# Reading an interface: a minibinder and a dihydroneopterin aldolase/epimerase domain

We begin with a 70-residue minibinder, modelled with two helices resting against a dihydroneopterin aldolase/epimerase domain-containing protein from a Rhodospirillaceae bacterium. Every structure and outcome here is a computed prediction, plausible but untested by experiment.

Target: MFIISKEKKLNATVELTDLQLNVCIGEHSAAEISPEIHVLDLVLTVDPILVCTETDTMSDVFDYDPVLDFIYDSIKGKRYETQECLLTLIVRRCAQFGEIIQIDVSIRKESKGEAKGKLGVRLVLNEEDLNNFRDIPN

Starting binder: GPPVREADSWEEVREAAREEYLERGRKELIVRIRVKSGRIRPARAVFEPGKNLIKTIVQAVREVIERDAQ

Computed backbone of the complex, before any changes:
């Protein structure tokens, strides 16, 4: 009996989860007194050598600070009509980093009162998908 | 001289670094990439102990891309 198996590869991620964003999205929120909270989950699949490291130094890991800075700069004093627009901007920024292999990103609105569930958008991009946003032409 | 590889994507850039450094033990790599201007530019990485090979090659390629955009 012949058994064919695939070698397993490490799956490595850098994750920013439950990041609360004070941002205005949609025309309805512009007319309301209370600000709305949106929650970002951003999971970046990276080369495993950036997570399974040999030294305790920042030179061995993926530095997510430029991504976080971009996110805060994108919402500070700004308004969007759609969650999709903000999500797409975050994707374009992340795509500039060659360390990133896959992106799984979502933005959802925190519901209050009698609302059921949380309305949001999610995008999962593999590396082939990311090539559409990247600076090395295919 | 150092090995010279062609790369048309970030995947190929990372693969070249893994193959030349991890598998073949090379300490330098030149990756030729096509930038947005249409030109092909060399990116040179020197792999050092204690520095991540992926960060090293990605930074070298990013510098070439950024220089071309100026």
């Amino acid at each position: 009996m012949f058994i064919i198996s695939k070698e397993k590869k490490l799956n490595a991620t850098v994750e920013l989860t439950d990041l609360q964003l004070n941002v205005c999205i949609g025309e309805h929120s512009a007319a309301e007194i209370s600000p709305e909270i949106h929650v970002l989950d951003l999971v970046l699949t990276v080369d495993p050598i950036l997570v399974c490291t040999e030294t305790d130094t920042m030179s061995d890991v993926f530095d997510y600070d430029p991504v976080l800075d971009f996110i805060y700069d994108s919402i500070k004093g700004k308004r969007y009509e759609t969650q999709e627009c903000l999500l797409t901007l975050i994707v374009r920024r992340c795509a500039q980093f060659g360390e990133i292999i896959q992106i799984d990103v979502s933005i959802r609105k925190e519901s209050k009162g009698e609302a059921k569930g949380k309305l949001g958008v999610r995008l999962v991009l593999n590396e082939e998908d990311l090539n559409n946003f990247r600076d090395i032409p295919n | 001289g150092p090995p010279v590889r062609e790369a048309d994507s970030w995947e190929e850039v990372r693969e070249a670094a893994r193959e030349e450094y991890l598998e073949r033990g090379r300490k330098e790599l030149i990756v030729r990439i096509r930038v947005k201007s249409g030109r092909i530019r060399p990116a040179r990485a020197v792999f050092e102990p204690g520095k991540n090979l992926i960060k090293t090659i990605v930074q070298a390629v990013r510098e070439v891309i950024e220089r071309d955009a100026q």

On the binder's first helix, Trp10 lies against target Gly98, Arg134 and Ile136, while Arg14 and Arg18 pair with target Glu127 and Asp47. The binder's loop residue Asn52 and second helix cover target Ile49, Leu50, Asp60 and Glu99. Throughout, target residues are marked as such; all others are the binder's.

## Round 1: Arginine in place of Lys55, asparagine in place of Val58

On the second helix, Lys55 hydrogen-bonds to the backbone of target Met58 and Val61, and Val58 rests against target Gly98 and Glu99. Would these replacements be expected to raise or lower binding?

Lower it, most likely. No reliable pose emerges, and either replacement could be responsible. We keep the starting design.

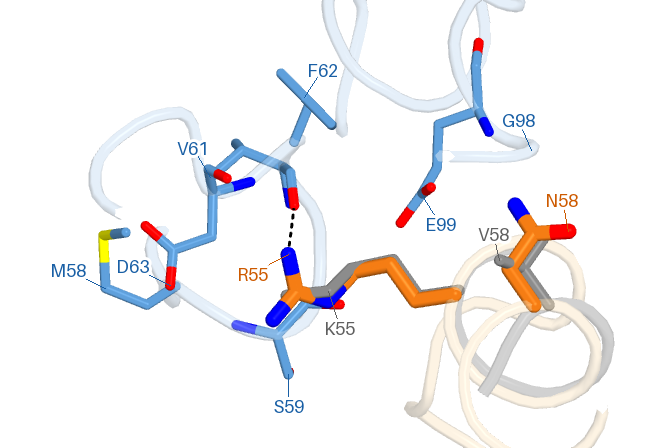
Positions 55 and 58 near target Met58, Val61 and Glu99, with the old lysine and valine gray, the new arginine and asparagine orange and target residues blue. These views use one predicted model apiece and draw its polar contacts as dashes; the description keeps to bonds found in a majority of the models.

## Round 2: Lysine in place of Arg14

Besides pairing with target Glu127, Arg14 hydrogen-bonds to the backbone of target Gly98. In which direction does lysine shift predicted affinity?

Downward, and the binder's placement becomes uncertain. Keeping the positive charge is apparently not enough here.

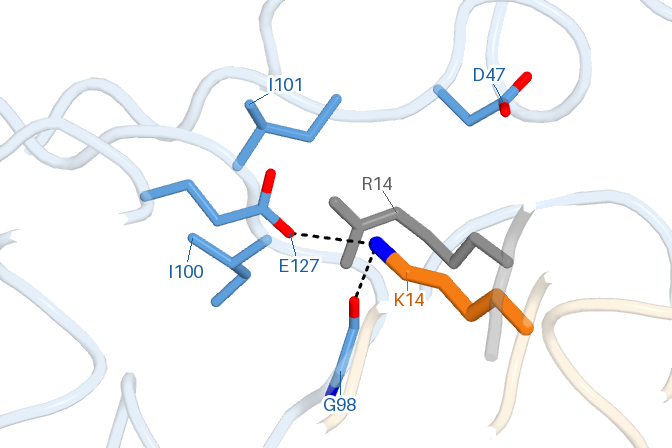
Lysine in place of Arg14, near target Gly98 and Glu127.

## Round 3: Arginine in place of Glu11

Glu11, on the first helix, sits near target Glu127. True or false: arginine here weakens predicted binding?

False; it is predicted to become far stronger. Arg11 lies against target Glu127 and forms a salt bridge, probably turning repulsion into attraction. Ile54 also gains contact with target Glu99. This becomes the running best.

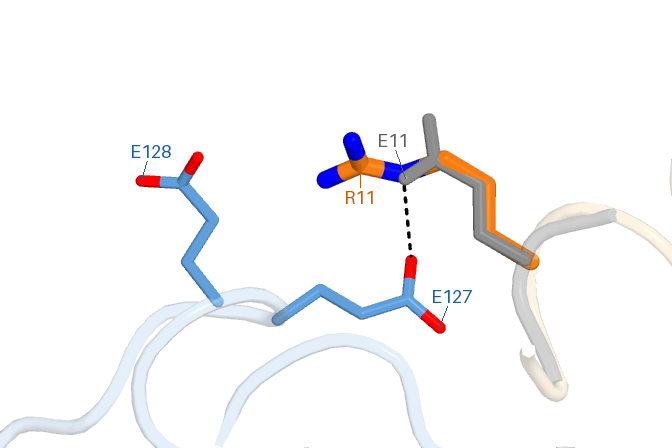
Arginine in place of Glu11, near target Glu127 and Glu128.

## Round 4: Histidine in place of Lys36, asparagine in place of Val58

Loop residue Lys36 touches target Asp135, and Val58 meets target Gly98 and Glu99. Would these replacements be expected to hurt how the binder sticks?

Yes, they are predicted to hurt badly, leaving no dependable pose. Both variants with Asn58 lose ground, hinting that a polar amide suits this spot poorly, though neither isolates it.

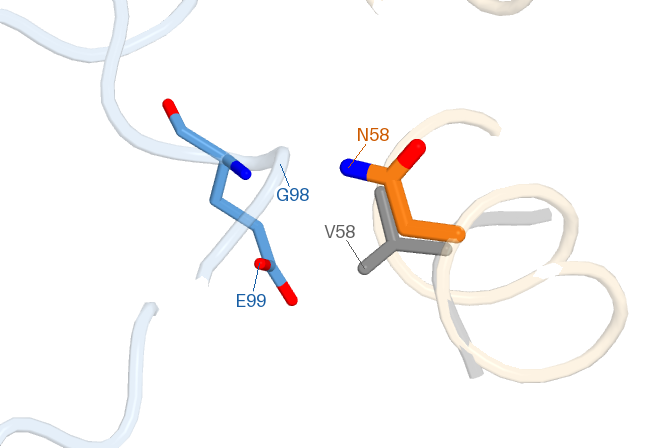
Asparagine in place of Val58, near target Gly98 and Glu99.

## Round 5: Asparagine in place of Arg14

Arg14 now touches target Ile101 as well as bonding to target Gly98 and Glu127. Is the asparagine variant predicted to bind more tightly than the running best?

No; predicted binding is far weaker, with no trustworthy pose. In this setting, a short neutral side chain may give up the salt bridge without compensation.

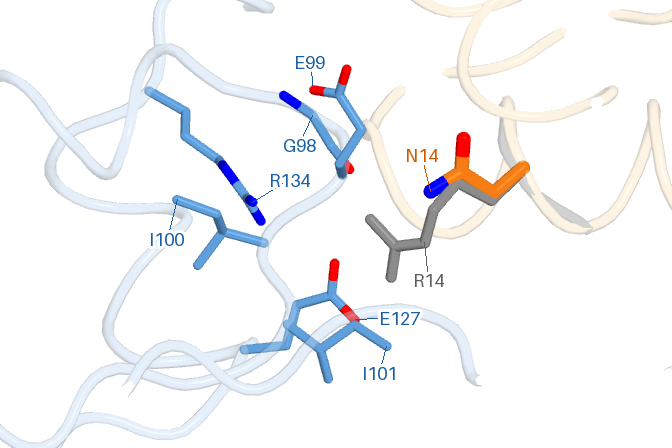
Asparagine in place of Arg14, laid onto the earlier design's pose near target Gly98, Ile101 and Glu127.

## Round 6: Leucine in place of Ile54

Ile54, on the second helix, nestles among target Asp47, Ile49, Leu50 and Glu99. Can you tell whether leucine improves or worsens modelled binding?

It is predicted to worsen it. Leu54 keeps only target Asp47 and Ile49, and Lys55 loses target Ser59. Leucine and isoleucine are equal in size, so branching probably matters.

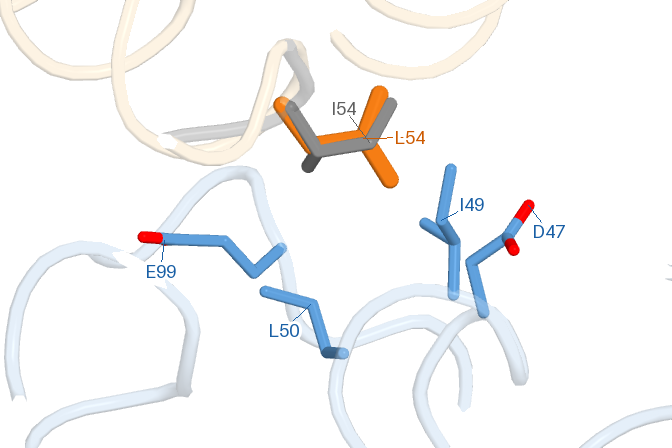
Leucine in place of Ile54, near target Asp47, Ile49, Leu50 and Glu99.

## Round 7: Arginine in place of Lys55

Lys55 lies along target Leu50, Ser59 and Val61 while bonding to the target's backbone. Would arginine alone be expected to raise or lower binding?

Neither; predicted binding stays about the same. Arg55, also a hydrogen-bond donor, keeps the backbone bonds but loses target Ser59, while Trp10 and Lys36 lose contacts with target Asp135. Lys55 stays, and suspicion for round 1 shifts further toward Asn58.

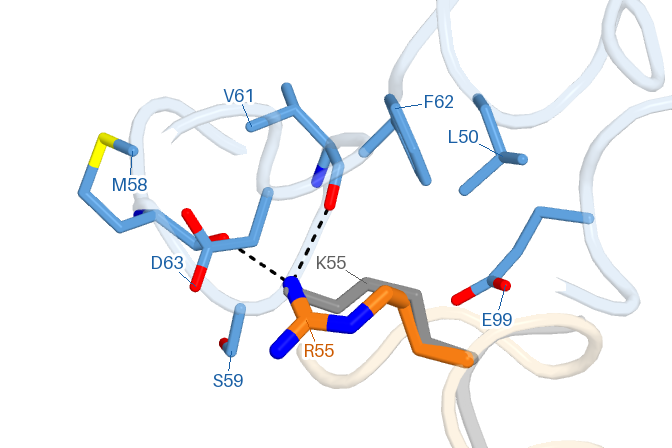
Arginine in place of Lys55, near target Leu50, Met58, Ser59 and Val61.

## Round 8: Tyrosine in place of Arg11, valine in place of Ile54

Arg11 pairs with target Glu127, and Ile54 touches target Asp47, Ile49, Leu50 and Glu99. Which way do these replacements move computed affinity?

Steeply downward, in the prediction. Tyr11 only grazes target Glu127, Val54 loses target Leu50 and Glu99, and Trp10 loses its hydrogen bond to target Asp135. Lost charge and reduced packing may both contribute.

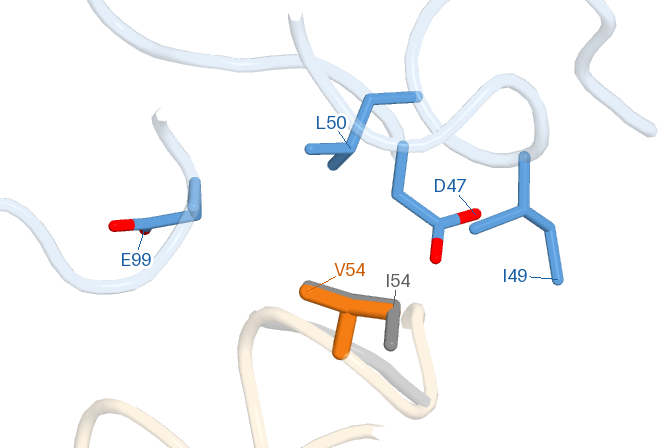
Valine in place of Ile54, near target Asp47, Ile49, Leu50 and Glu99.

## Round 9: Phenylalanine in place of both Arg18 and Leu22

On the first helix, Arg18 pairs with target Asp47 and bonds to the backbone of target Ser5; Leu22 brushes target Met1 and Ser5. True or false: these replacements are predicted to make a weaker binder?

True, it is predicted to be much weaker. Phe18 finds target Ile4 and Phe22 finds target Ile49, but this apparently cannot repay the lost polar bonds. Trp10 also loses its bond to target Asp135, and Ile54 its contact with target Glu99.

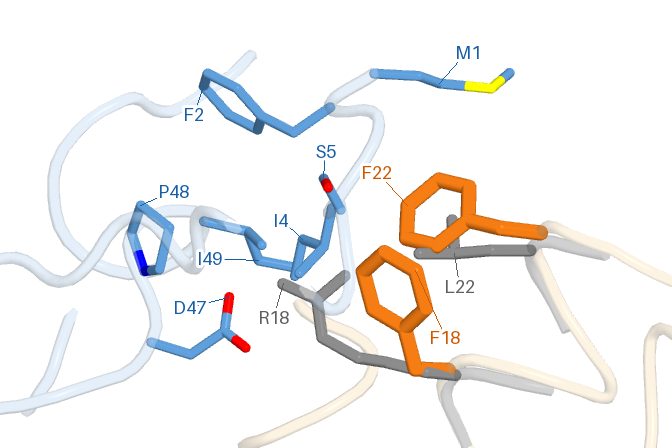
Phenylalanines in place of Arg18 and Leu22, near target Ile4, Asp47 and Ile49.

## Round 10: Lysine in place of Arg11, valine in place of Gly50, histidine in place of Asn52

Arg11 pairs with target Glu127. In the loop, Gly50 skims target Thr55, Thr57 and Ser59, while Asn52 hydrogen-bonds to target Ile49 and Asp60. Would these replacements hurt modelled binding?

Yes, they are predicted to hurt severely, and the pose is unresolved. Disrupting Asn52's hydrogen bonds is one plausible cause, but the three effects cannot be separated.

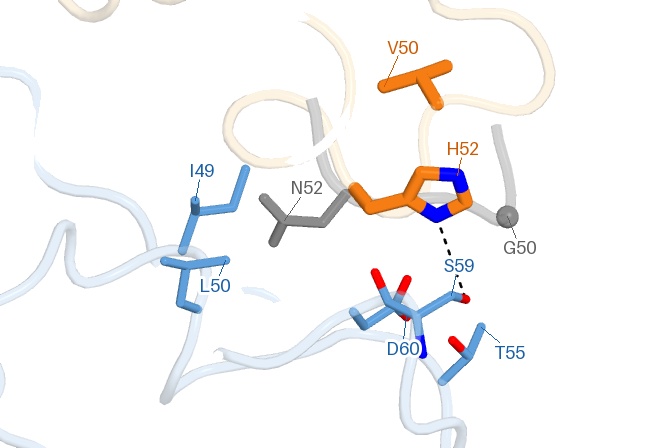
Histidine in place of Asn52 and valine in place of Gly50, near target Ile49, Ser59 and Asp60.

## Round 11: Glutamate in place of Trp10, tyrosine in place of Asn52

Trp10 covers target Gly98, Arg134 and Ile136 and bonds to target Asp135; Asn52 holds target Ile49 and Asp60. Is this variant expected to bind more tightly than the running best?

No; computed binding is far weaker, without a convincing pose. Glutamate lacks tryptophan's broad surface and tyrosine lacks asparagine's compact amide, so either could be responsible.

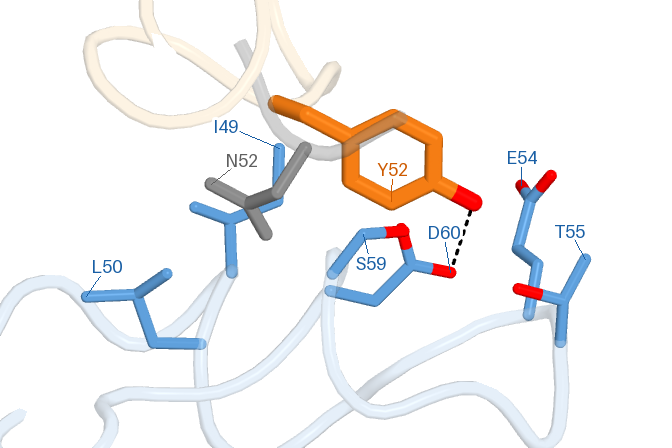
Tyrosine in place of Asn52, near target Ile49, Leu50 and Asp60.

## Round 12: Methionine in place of Val61

The binder's Val61, on the second helix, just reaches target Ile136. Is methionine expected to improve or worsen binding?

It worsens predicted binding. Met61 makes the same faint contact, while Trp10 loses its bond to target Asp135 and Arg11 its packing against target Glu127. The longer side chain may nudge the first helix.

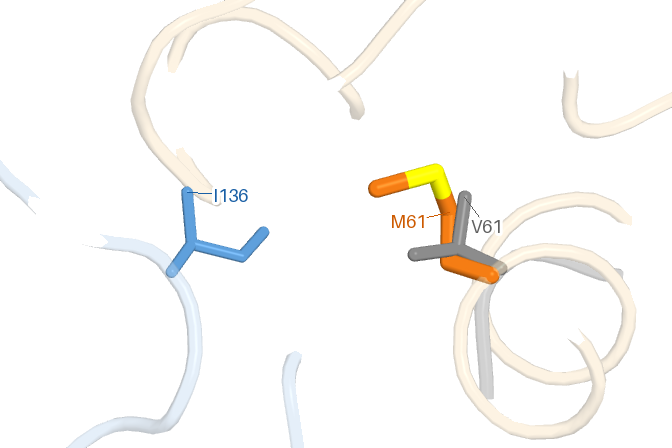
Methionine in place of Val61, near target Ile136.

## Round 13: Asparagine in place of Ser9

Ser9, just before the first helix, lightly touches target Asn131 and Ile136. Is asparagine predicted to raise or lower binding?

Neither; computed binding is essentially unchanged. Asn9 adds only a glancing contact with target Asn138, presumably too little to matter. Ser9 stays.

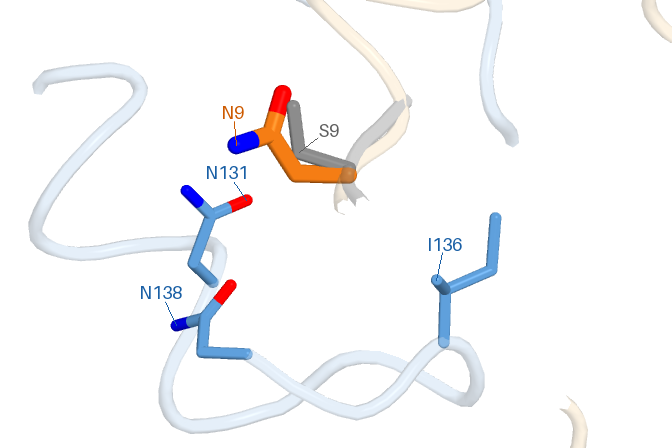
Asparagine in place of Ser9, near target Asn131, Ile136 and Asn138.

## Round 14: Glutamine in place of Trp10, histidine in place of Arg18

Trp10 rests on target Gly98, Arg134 and Ile136, and Arg18 pairs with target Asp47. In which direction does predicted affinity shift?

It likely drops sharply, and no pose can be trusted. The pair removes a large ring and a dependable positive charge, and either loss might loosen the first helix.

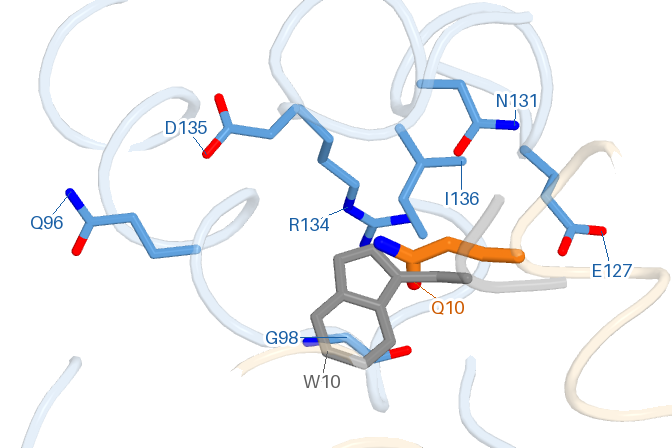
Glutamine in place of Trp10, near target Gly98, Arg134 and Ile136.

## Round 15: Asparagine in place of Arg14, proline in place of Leu53

Arg14 engages target Gly98, Ile101 and Glu127, close to the like charge of target Arg134. Leu53 starts the second helix against target Ile49. True or false: this pair weakens modelled binding?

False; predicted binding is far stronger, and both replacements join the running best. Asn14 keeps the bond to target Gly98, and Pro53 still meets target Ile49. Ser9 and Arg11's backbone gain hydrogen bonds to target Glu127, and Arg11 reaches target Ile101, although Ile54 loses target Glu99.

Asn14 alone fares badly in round 5, so proline makes the difference in this pairing. Proline often suits a helix's first turn, and may favor a seating in which neighbors take over Arg14's contacts. Its effect without Asn14 is unknown.

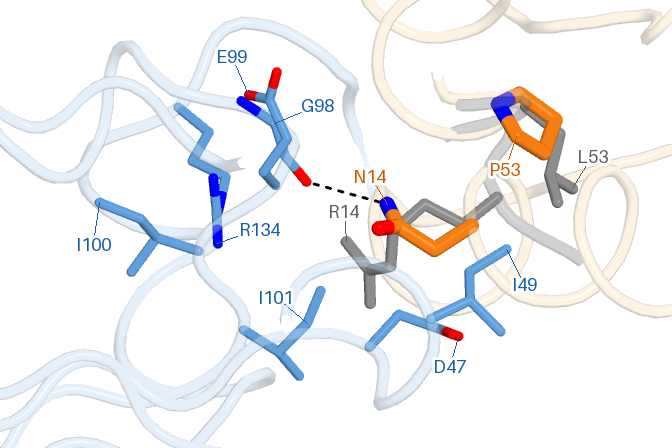
Asparagine in place of Arg14 and proline in place of Leu53, near target Ile49, Gly98 and Arg134.

## Round 16: Glutamate in place of Pro49

Loop residue Pro49 has no lasting contact with the target. Would glutamate be expected to hurt how the binder sticks?

No, it likely has no real effect, presumably because Glu49 also stays clear of the target. The running best is unchanged.

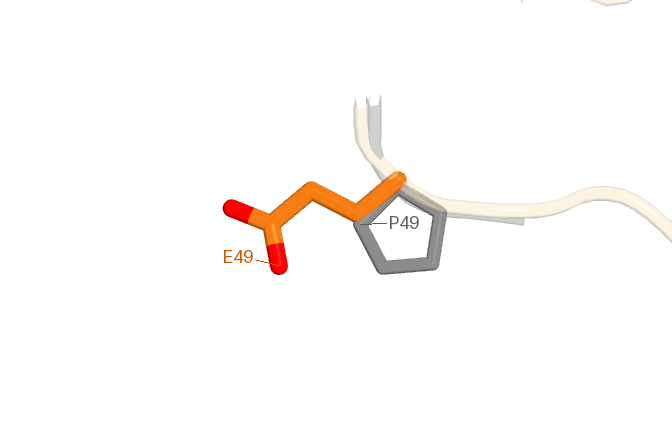
Glutamate in place of Pro49, with no target residue near enough to draw.

## Round 17: Asparagine in place of Arg18, tryptophan in place of Val61

Arg18 pairs with target Asp47 and leans on target Ile49, near target Lys9; Val61 grazes target Ile136. Is this variant predicted to bind more tightly than the running best?

No; modelled binding is far weaker, with no settled pose. A lost salt bridge, crowding at position 61, or both could explain it.

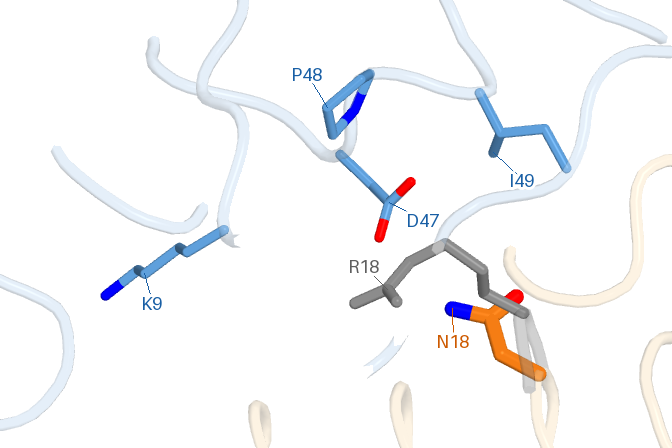
Asparagine in place of Arg18, near target Lys9, Asp47 and Ile49.

## Round 18: Arginine in place of both Glu6 and Asp8, glutamate in place of Pro49

Neither Glu6, on the first strand, nor Pro49 consistently touches the target, while loop residue Asp8 brushes target Ile136, Pro137 and Asn138. Are these replacements expected to improve or worsen binding?

They improve predicted binding, and all three are kept. Arg6 bonds to the backbone of target Asn138, and Arg8 rests against that residue. Ser9 and Trp10 engage target Pro137, and Trp10 bonds to the backbone of target Asp135, though Lys36 and Ile65 lose some packing.

Glu49 remains out of contact and looks neutral alone, so one or both arginines probably supply the gain, perhaps by attracting the target chain's acidic end.

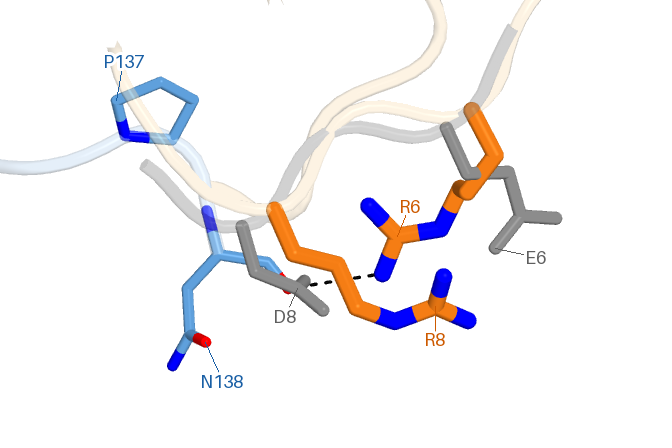
Arginines in place of Glu6 and Asp8, near target Pro137 and Asn138.

## The resulting design and what the target wants

The overall best comes from round 18 and is predicted to bind far better than the start. It carries Arg6, Arg8, Arg11, Asn14, Glu49 and Pro53.

Final binder: GPPVRRARSWREVNEAAREEYLERGRKELIVRIRVKSGRIRPARAVFEEGKNPIKTIVQAVREVIERDAQ

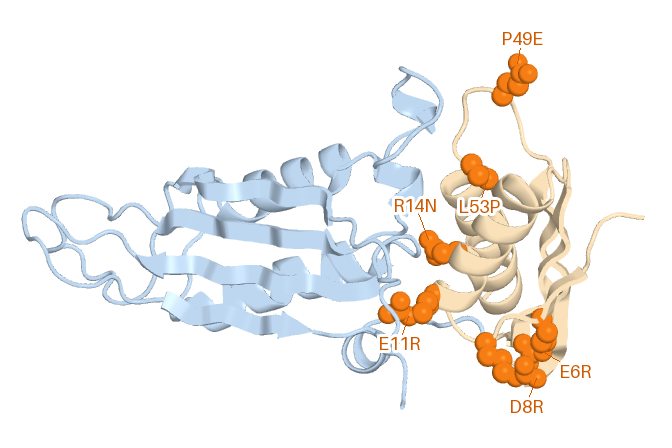
The whole final complex, with the target pale blue, the binder pale orange and side chains that differ from the start as orange spheres.

Along the first helix, the predictions favor a broad aromatic ring at position 10, arginine at 11 facing target Glu127, and arginine at 18 facing target Asp47. Arg11 has the cleanest support, since positions 10 and 18 change only in combinations. Position 14 bonds to the backbone of target Gly98, with asparagine favored only alongside Pro53. Arginines at 6 and 8, taken together, suit the target's chain end.

Around the second helix, they favor a compact amide at 52 for target Ile49 and Asp60, isoleucine's shape at 54, a long positive hydrogen-bond donor at 55, and probably a small nonpolar side chain at 58.

They argue against an acid facing target Glu127, shortening Arg14 on its own, and extra bulk at 61. Even a conservative replacement, such as leucine in place of Ile54, can cost predicted affinity.